Designing a nanobody against chloroplast ribosomal protein uS19c

The target was small ribosomal subunit protein uS19c, with the sequence MSRSVWKGPFVDFGLLRSVVKNQKKPSKDPLKIYSRRSLILPEFVGLEVEIHNGKNFQKLLVKEEMIGHYFGEFAPTRKLFVPKEKKKNKGKK

The starting nanobody, numbered sequentially along its chain, was QVKLEESGGGSVQAGGSLRLSCAASGHGFFFLRMGWFRQVPGKEREGVARINLLNGRTWYADSVRDRFTISQDNAKNTVYLQMNSLKLEDTAIYYCTLRAILESPSNEFPEVWGQGTQVTVSS

All structures and changes in binding described here were predicted by computation, and none was observed in an experiment.

The first design combined N52S in CDR2 with E111D in CDR3, and predicted binding was weaker. Asn52 had hydrogen-bonded to the backbone of target Glu43, and the shorter serine still bonded to that residue. However, binder Arg99 lost its salt bridge to Glu43 and its contact with target Pro42. Position 111 had no lasting contact with either side chain. The starting nanobody was kept.

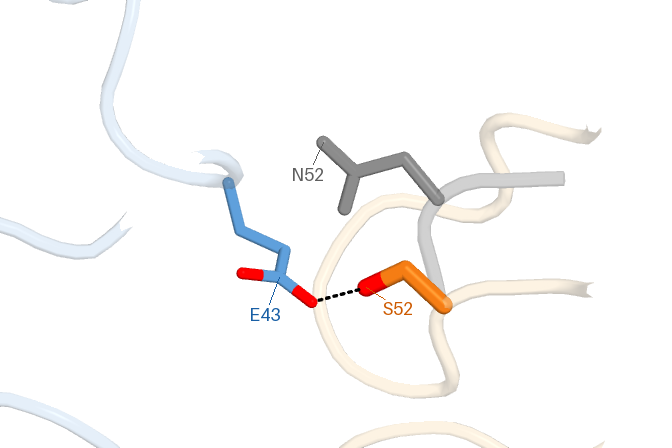
N52S beside target Glu43, with the old side chain in gray, the new one in orange and the target's residues in blue. Only one of the repeated predictions is pictured each time, with dashes for its possible hydrogen bonds; the discussion ignores those that don't recur across predictions.

With L32R and P105A, the modelled interface deteriorated sharply, and the nanobody could no longer be placed reliably. Leu32 in CDR1 had rested against target Leu41 and Glu43, whereas Pro105 had only grazed the target. A long, charged arginine may be hard to fit beside Leu41, although losing the proline could also have loosened CDR3.

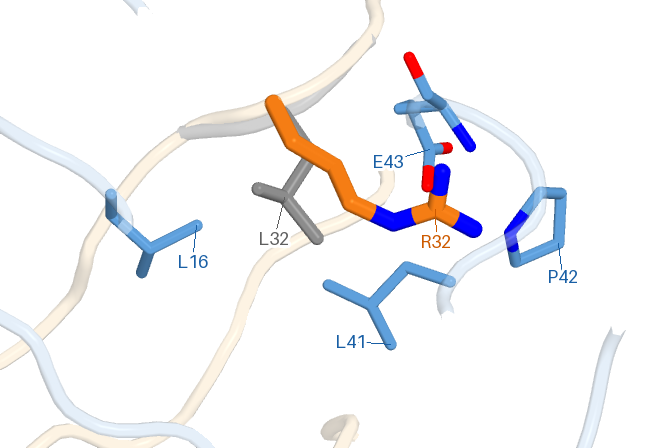
L32R, overlaid on the earlier pose, with target Leu16, Leu41, Pro42 and Glu43.

E103D and F109L gave a poorer predicted binder than the start. The shorter acid at 103 still lay against target Phe13. The ring of Phe109 had covered target Pro9, Val11, Leu39 and Leu41, but leucine reached only Phe10 and Leu41, suggesting that it was too small for this nonpolar patch. Binder Asn107 also lost its backbone hydrogen bond to target Pro9.

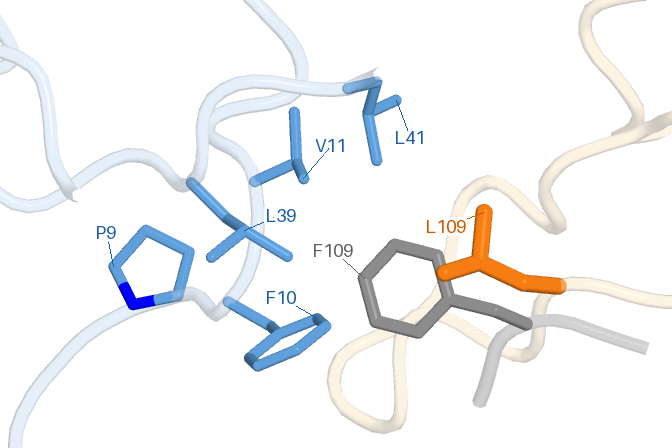
F109L with target Pro9, Phe10, Val11, Leu39 and Leu41.

Pairing N52S with P110L improved the modelled interface. Ser52 preserved the bond to the backbone of target Glu43, and Leu110 met target Arg3, where proline had made no lasting contact. The nanobody shifted, bringing its Asn55 and Arg57 to target Val45. Proline restricts the backbone, so its removal may have let CDR3 settle differently, though P110L was not tested alone. This became the best design so far.

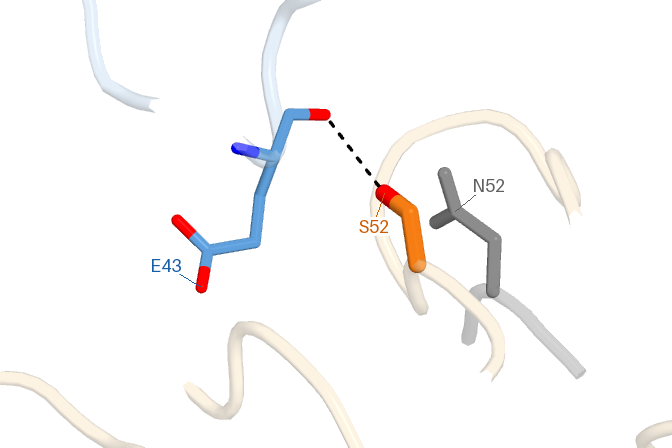
N52S next to target Glu43.

When S52A and L53I were added to it, predicted binding weakened. Alanine still touched target Glu43 but lacked the hydroxyl that had bonded to its backbone, and binder Leu54 lost contact with Glu43. New hydrogen bonds, from the Ile53 backbone to target Gln23 and from binder Asn55 to the Glu43 backbone, apparently did not compensate.

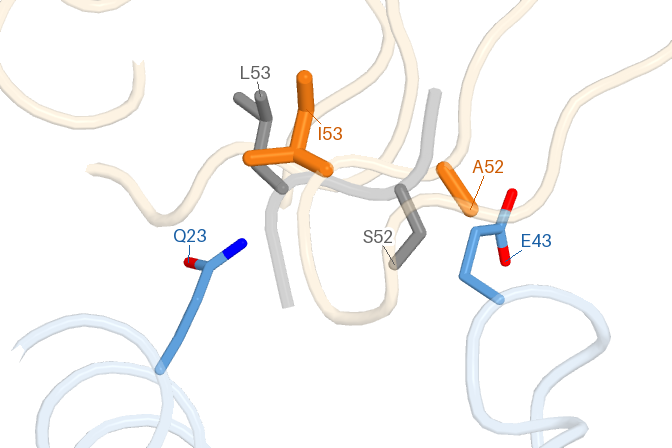
S52A and L53I with target Gln23 and Glu43.

The design with L53F and S106L was a poorer predicted binder. Position 53 only brushed target Gln23, and position 106 target Lys7, both before and after, so the larger nonpolar side chains found nothing more to cover. Binder Val112 left target Arg3 while Gln115 reached target Met1, but the contacts offered no clear explanation.

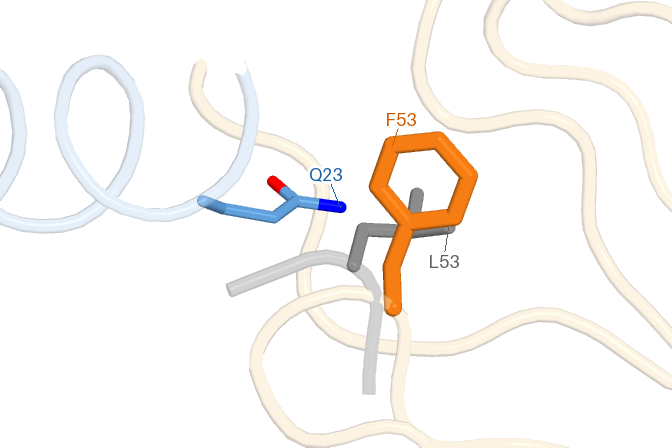
L53F near target Gln23.

F30L together with R57L made predicted binding much weaker. Phe30 had lain across Phe13, Leu16 and Arg17 on a target helix, and leucine kept the first two but exchanged Arg17 for Val20. Leu57 stayed against target Val45 but, being uncharged, could not keep the arginine's salt bridge to target Glu64. Either the lost ring or the lost charge could have been costly.

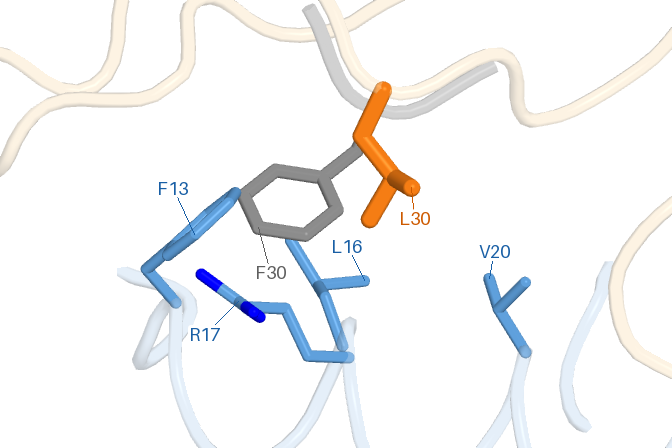
F30L with target Phe13, Leu16, Arg17 and Val20.

The modelled interface deteriorated greatly with S52F and S104V. Phenylalanine gave up the serine's hydrogen bond and lay against target Pro42 and Glu43, while binder Leu32 lost target Leu41 and binder Arg33 lost Glu43. The rigid ring may have crowded these neighbours. Position 104 lost only a marginal contact with target Phe13.

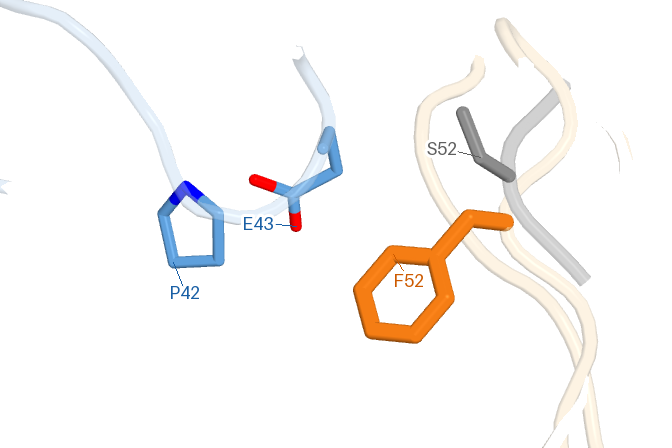
S52F against target Pro42 and Glu43.

S106N and E111D produced a better predicted binder. Position 106 remained at the fringe, near target Lys7. In the shifted pose, Glu111 had paired its backbone with target Ser4 and leaned against Trp6 on the same strand. Aspartate kept the pairing and formed a hydrogen bond to Trp6, its shorter side chain plausibly placing the carboxylate better. The same substitution had found no partner in the first design, showing how pose can matter. Both changes were carried forward.

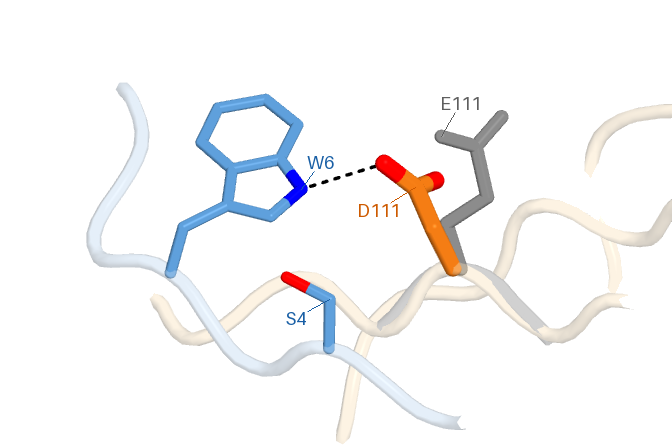
E111D with target Ser4 and Trp6.

Predicted binding was weaker after F30Y and D111N. Tyrosine touched the same target residues as Phe30, so its hydroxyl added no evident contact. Asn111 remained paired with target Ser4 but lost the hydrogen bond to Trp6, consistent with a neutral amide being a weaker acceptor than a carboxylate. Binder Arg99 also left Trp6, forming a salt bridge with target Glu43.

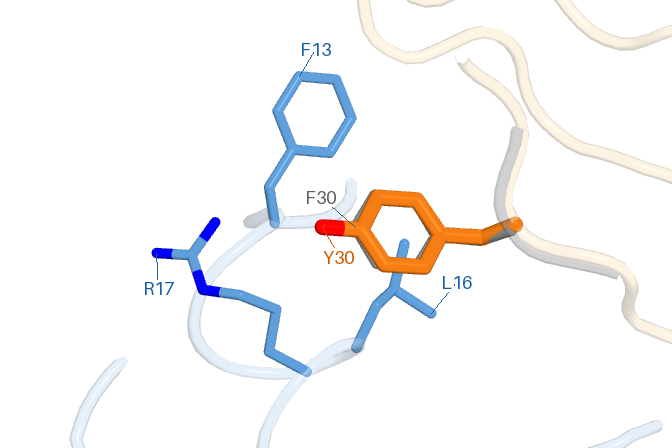
F30Y with target Phe13, Leu16 and Arg17.

With S52L and L102I, the modelled interface improved. Leu52 traded a hydrogen bond for contact with target Pro42 as well as Glu43, and binder Asn55 gained bonds to the backbone of both. Phenylalanine had touched the same pair, but the smaller, more flexible leucine may have fitted more easily. Ile102 reached target Val5, whereas Leu102 had only skimmed Phe13, and the backbone of binder Leu53 bonded to target Gln23. This was now the best design so far.

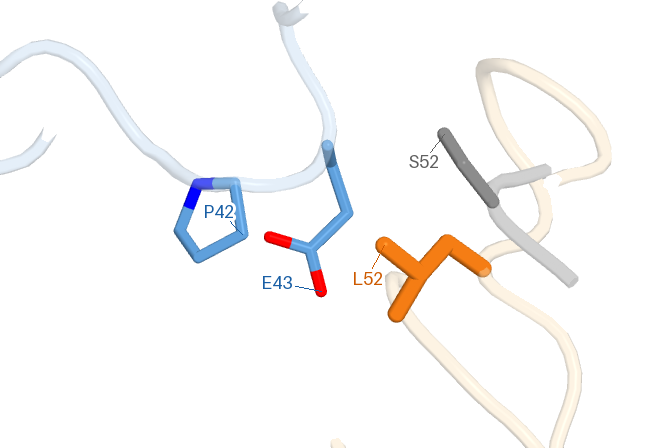
S52L against target Pro42 and Glu43.

The next design, with I102L and N106Y, was a poorer predicted binder. Restoring leucine removed the contact with target Val5, and binder Ile101 lost target Val11. Tyr106 stayed at the margin near target Lys7. The result suggested that isoleucine's branching suited position 102, although the tyrosine may have shared the blame.

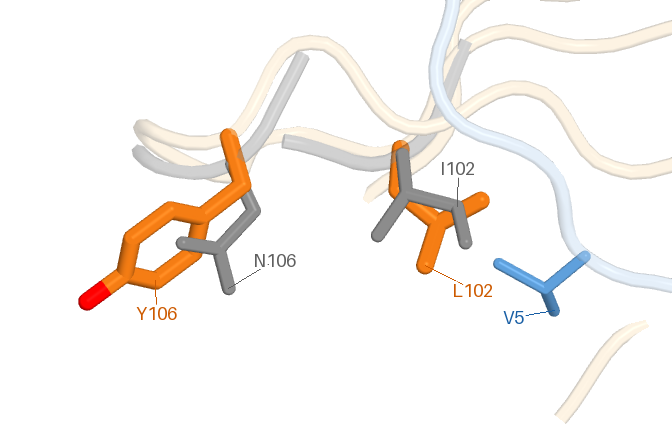
I102L and N106Y, with target Val5.

E108D and F109N also weakened predicted binding. Asp108 kept its contact with target Val5 and added a salt bridge to Lys7. Phe109 had been covering target Trp6, Gly8 and Pro9, with its backbone bonded to Trp6. The small, polar asparagine held on to Trp6 alone, and the lost nonpolar contact probably outweighed the new ion pair.

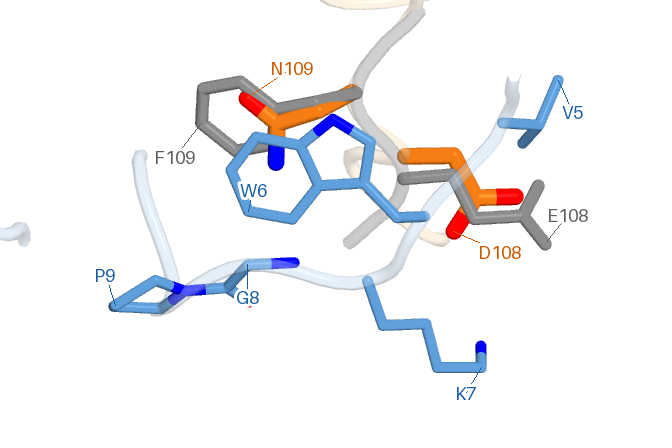
F109N and E108D along target Val5, Trp6, Lys7, Gly8 and Pro9.

The modelled interface deteriorated with L32I and I102F. Isoleucine, which branches closer to the backbone than leucine, still touched target Glu43 but no longer reached Leu41. Phe102 met target Val5 just as Ile102 had, gaining no partner from its extra bulk, and binder Ile101 again lost target Val11.

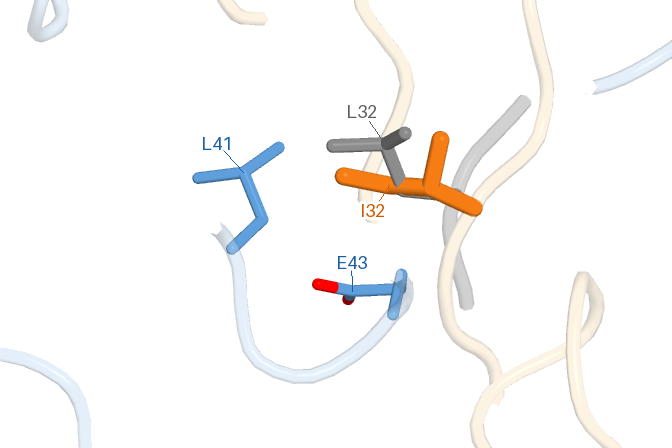
L32I with target Leu41 and Glu43.

N55T and N107P gave a far poorer predicted binder. Asn55 had hydrogen-bonded to the backbone of target Pro42, Glu43 and Val45. The shorter threonine kept only the Val45 bond and lay against Val45, Gly46 and Leu47. Pro107, which has no backbone NH, lost the asparagine's backbone bond to target Gly8 and its contact with Phe10. Both CDR2 and CDR3 thus gave up hydrogen bonds to the target's main chain.

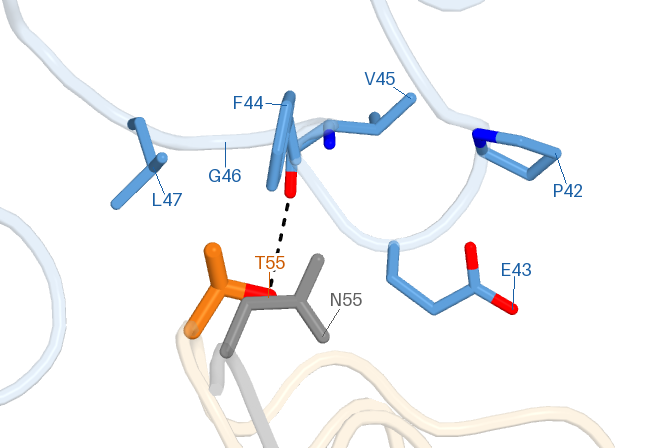
N55T with the target stretch from Pro42 to Leu47.

Predicted binding fell steeply with L32N and N106W. Asn32 hydrogen-bonded to target Glu43 but abandoned Leu41, again suggesting that leucine's nonpolar reach mattered here. Even tryptophan at 106 made only glancing contact with target Lys7. Elsewhere, binder Phe30, Leu53 and Arg57 lost contacts with target Arg17, Gln23 and Val45, respectively.

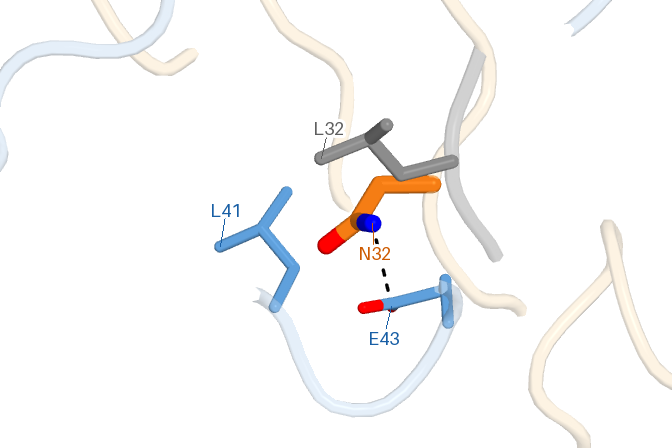
L32N with target Leu41 and Glu43.

For F109V with D111H, the modelled interface deteriorated markedly. Both positions kept their backbone bonds to the target strand, but Val109 fell short of target Gly8 and Pro9, and His111 lacked the hydrogen bond to Trp6. Backbone pairing alone seemed insufficient without suitable side chains.

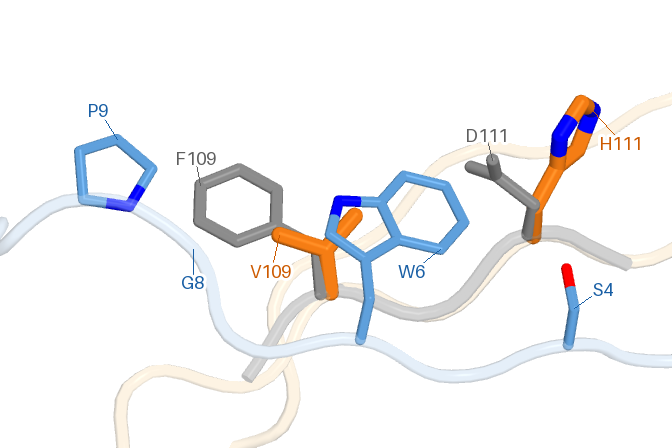
F109V and D111H with target Ser4, Trp6, Gly8 and Pro9.

Combining L32I with F109I made predicted binding much weaker. Ile32 once more missed target Leu41. Ile109 touched target Trp6 and Gly8 but not Pro9, and binder Arg57 lost its salt bridge to target Glu64. Both substitutions preserved nonpolar character, which pointed to shape and reach as the problem.

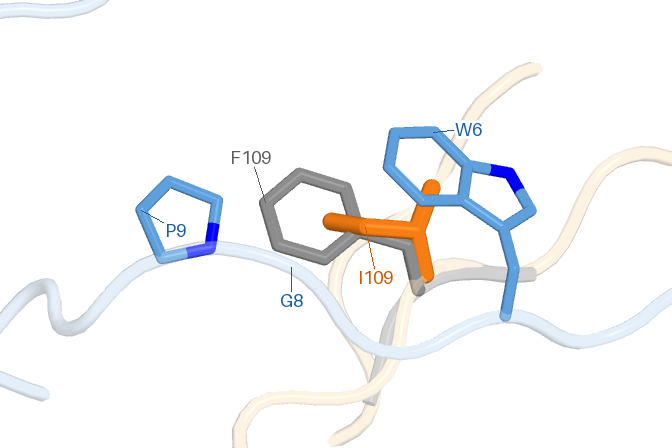
F109I with target Trp6, Gly8 and Pro9.

S104D and F109P yielded a much poorer predicted binder. Position 104 remained marginal beside target Phe13, but Pro109 made no lasting contact at all. Proline lacks both the ring that covered target Trp6, Gly8 and Pro9 and the backbone NH used in strand pairing. The nanobody shifted, and its Val2 and Leu32 lost target Arg3 and Leu41, respectively.

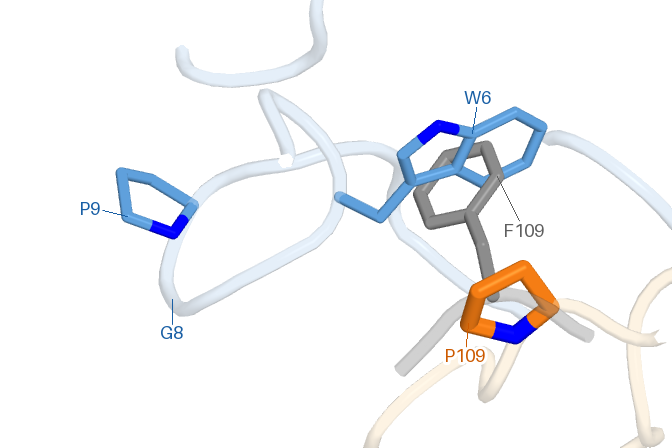
F109P with target Trp6, Gly8 and Pro9.

The best design overall was therefore the one completed by S52L and L102I. It differed from the start by N52L, L102I, S106N, P110L and E111D, and was a far better predicted binder, with a confidently modelled interface.

Its sequence was QVKLEESGGGSVQAGGSLRLSCAASGHGFFFLRMGWFRQVPGKEREGVARILLLNGRTWYADSVRDRFTISQDNAKNTVYLQMNSLKLEDTAIYYCTLRAIIESPNNEFLDVWGQGTQVTVSS

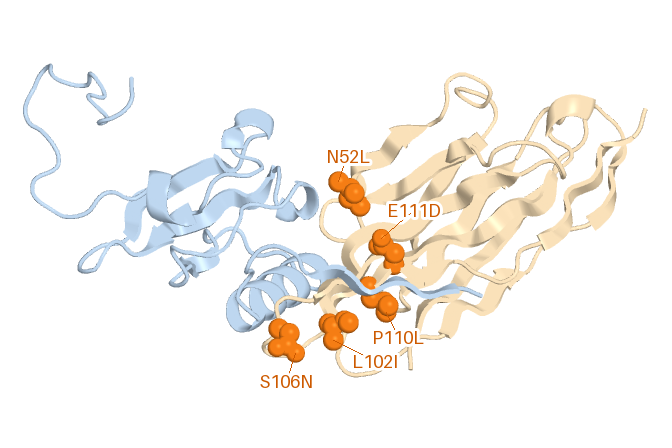
The final complex, with the target in pale blue, the binder in pale orange and side chains that differ from the start as orange spheres.

The predictions favored a binder that ran along the target's N-terminal strand, with the backbones of Asn107, Phe109, Asp111 and Trp113 bonded to target Gly8, Trp6, Ser4 and Ser2. There they favored phenylalanine at 109 to span target Trp6 to Pro9, aspartate at 111 to bond to Trp6, and isoleucine at 102 against Val5. Proline at 110 was absent from every improved design, although Leu110 had no lasting contact in the final model.

Around target Leu41 to Val45, the preferred binder residues were leucine at 32 to reach Leu41, leucine at 52 against Pro42 and Glu43, asparagine at 55 to bond to the backbone, and arginine at 57 to pair with Glu64. Phenylalanine at 30 covered the helix bearing target Phe13, Leu16 and Arg17, with binder Ile101 nearby on target Val11 and Leu16.

The predictions disfavored designs with smaller side chains at 109, proline at 107 or 109, a ring at 52, any tested replacement of Leu32 or Asp111, or added bulk at the peripheral position 106. Because substitutions always came in pairs, these preferences remain inferences, best supported at positions 32 and 109, where several different replacements pointed the same way.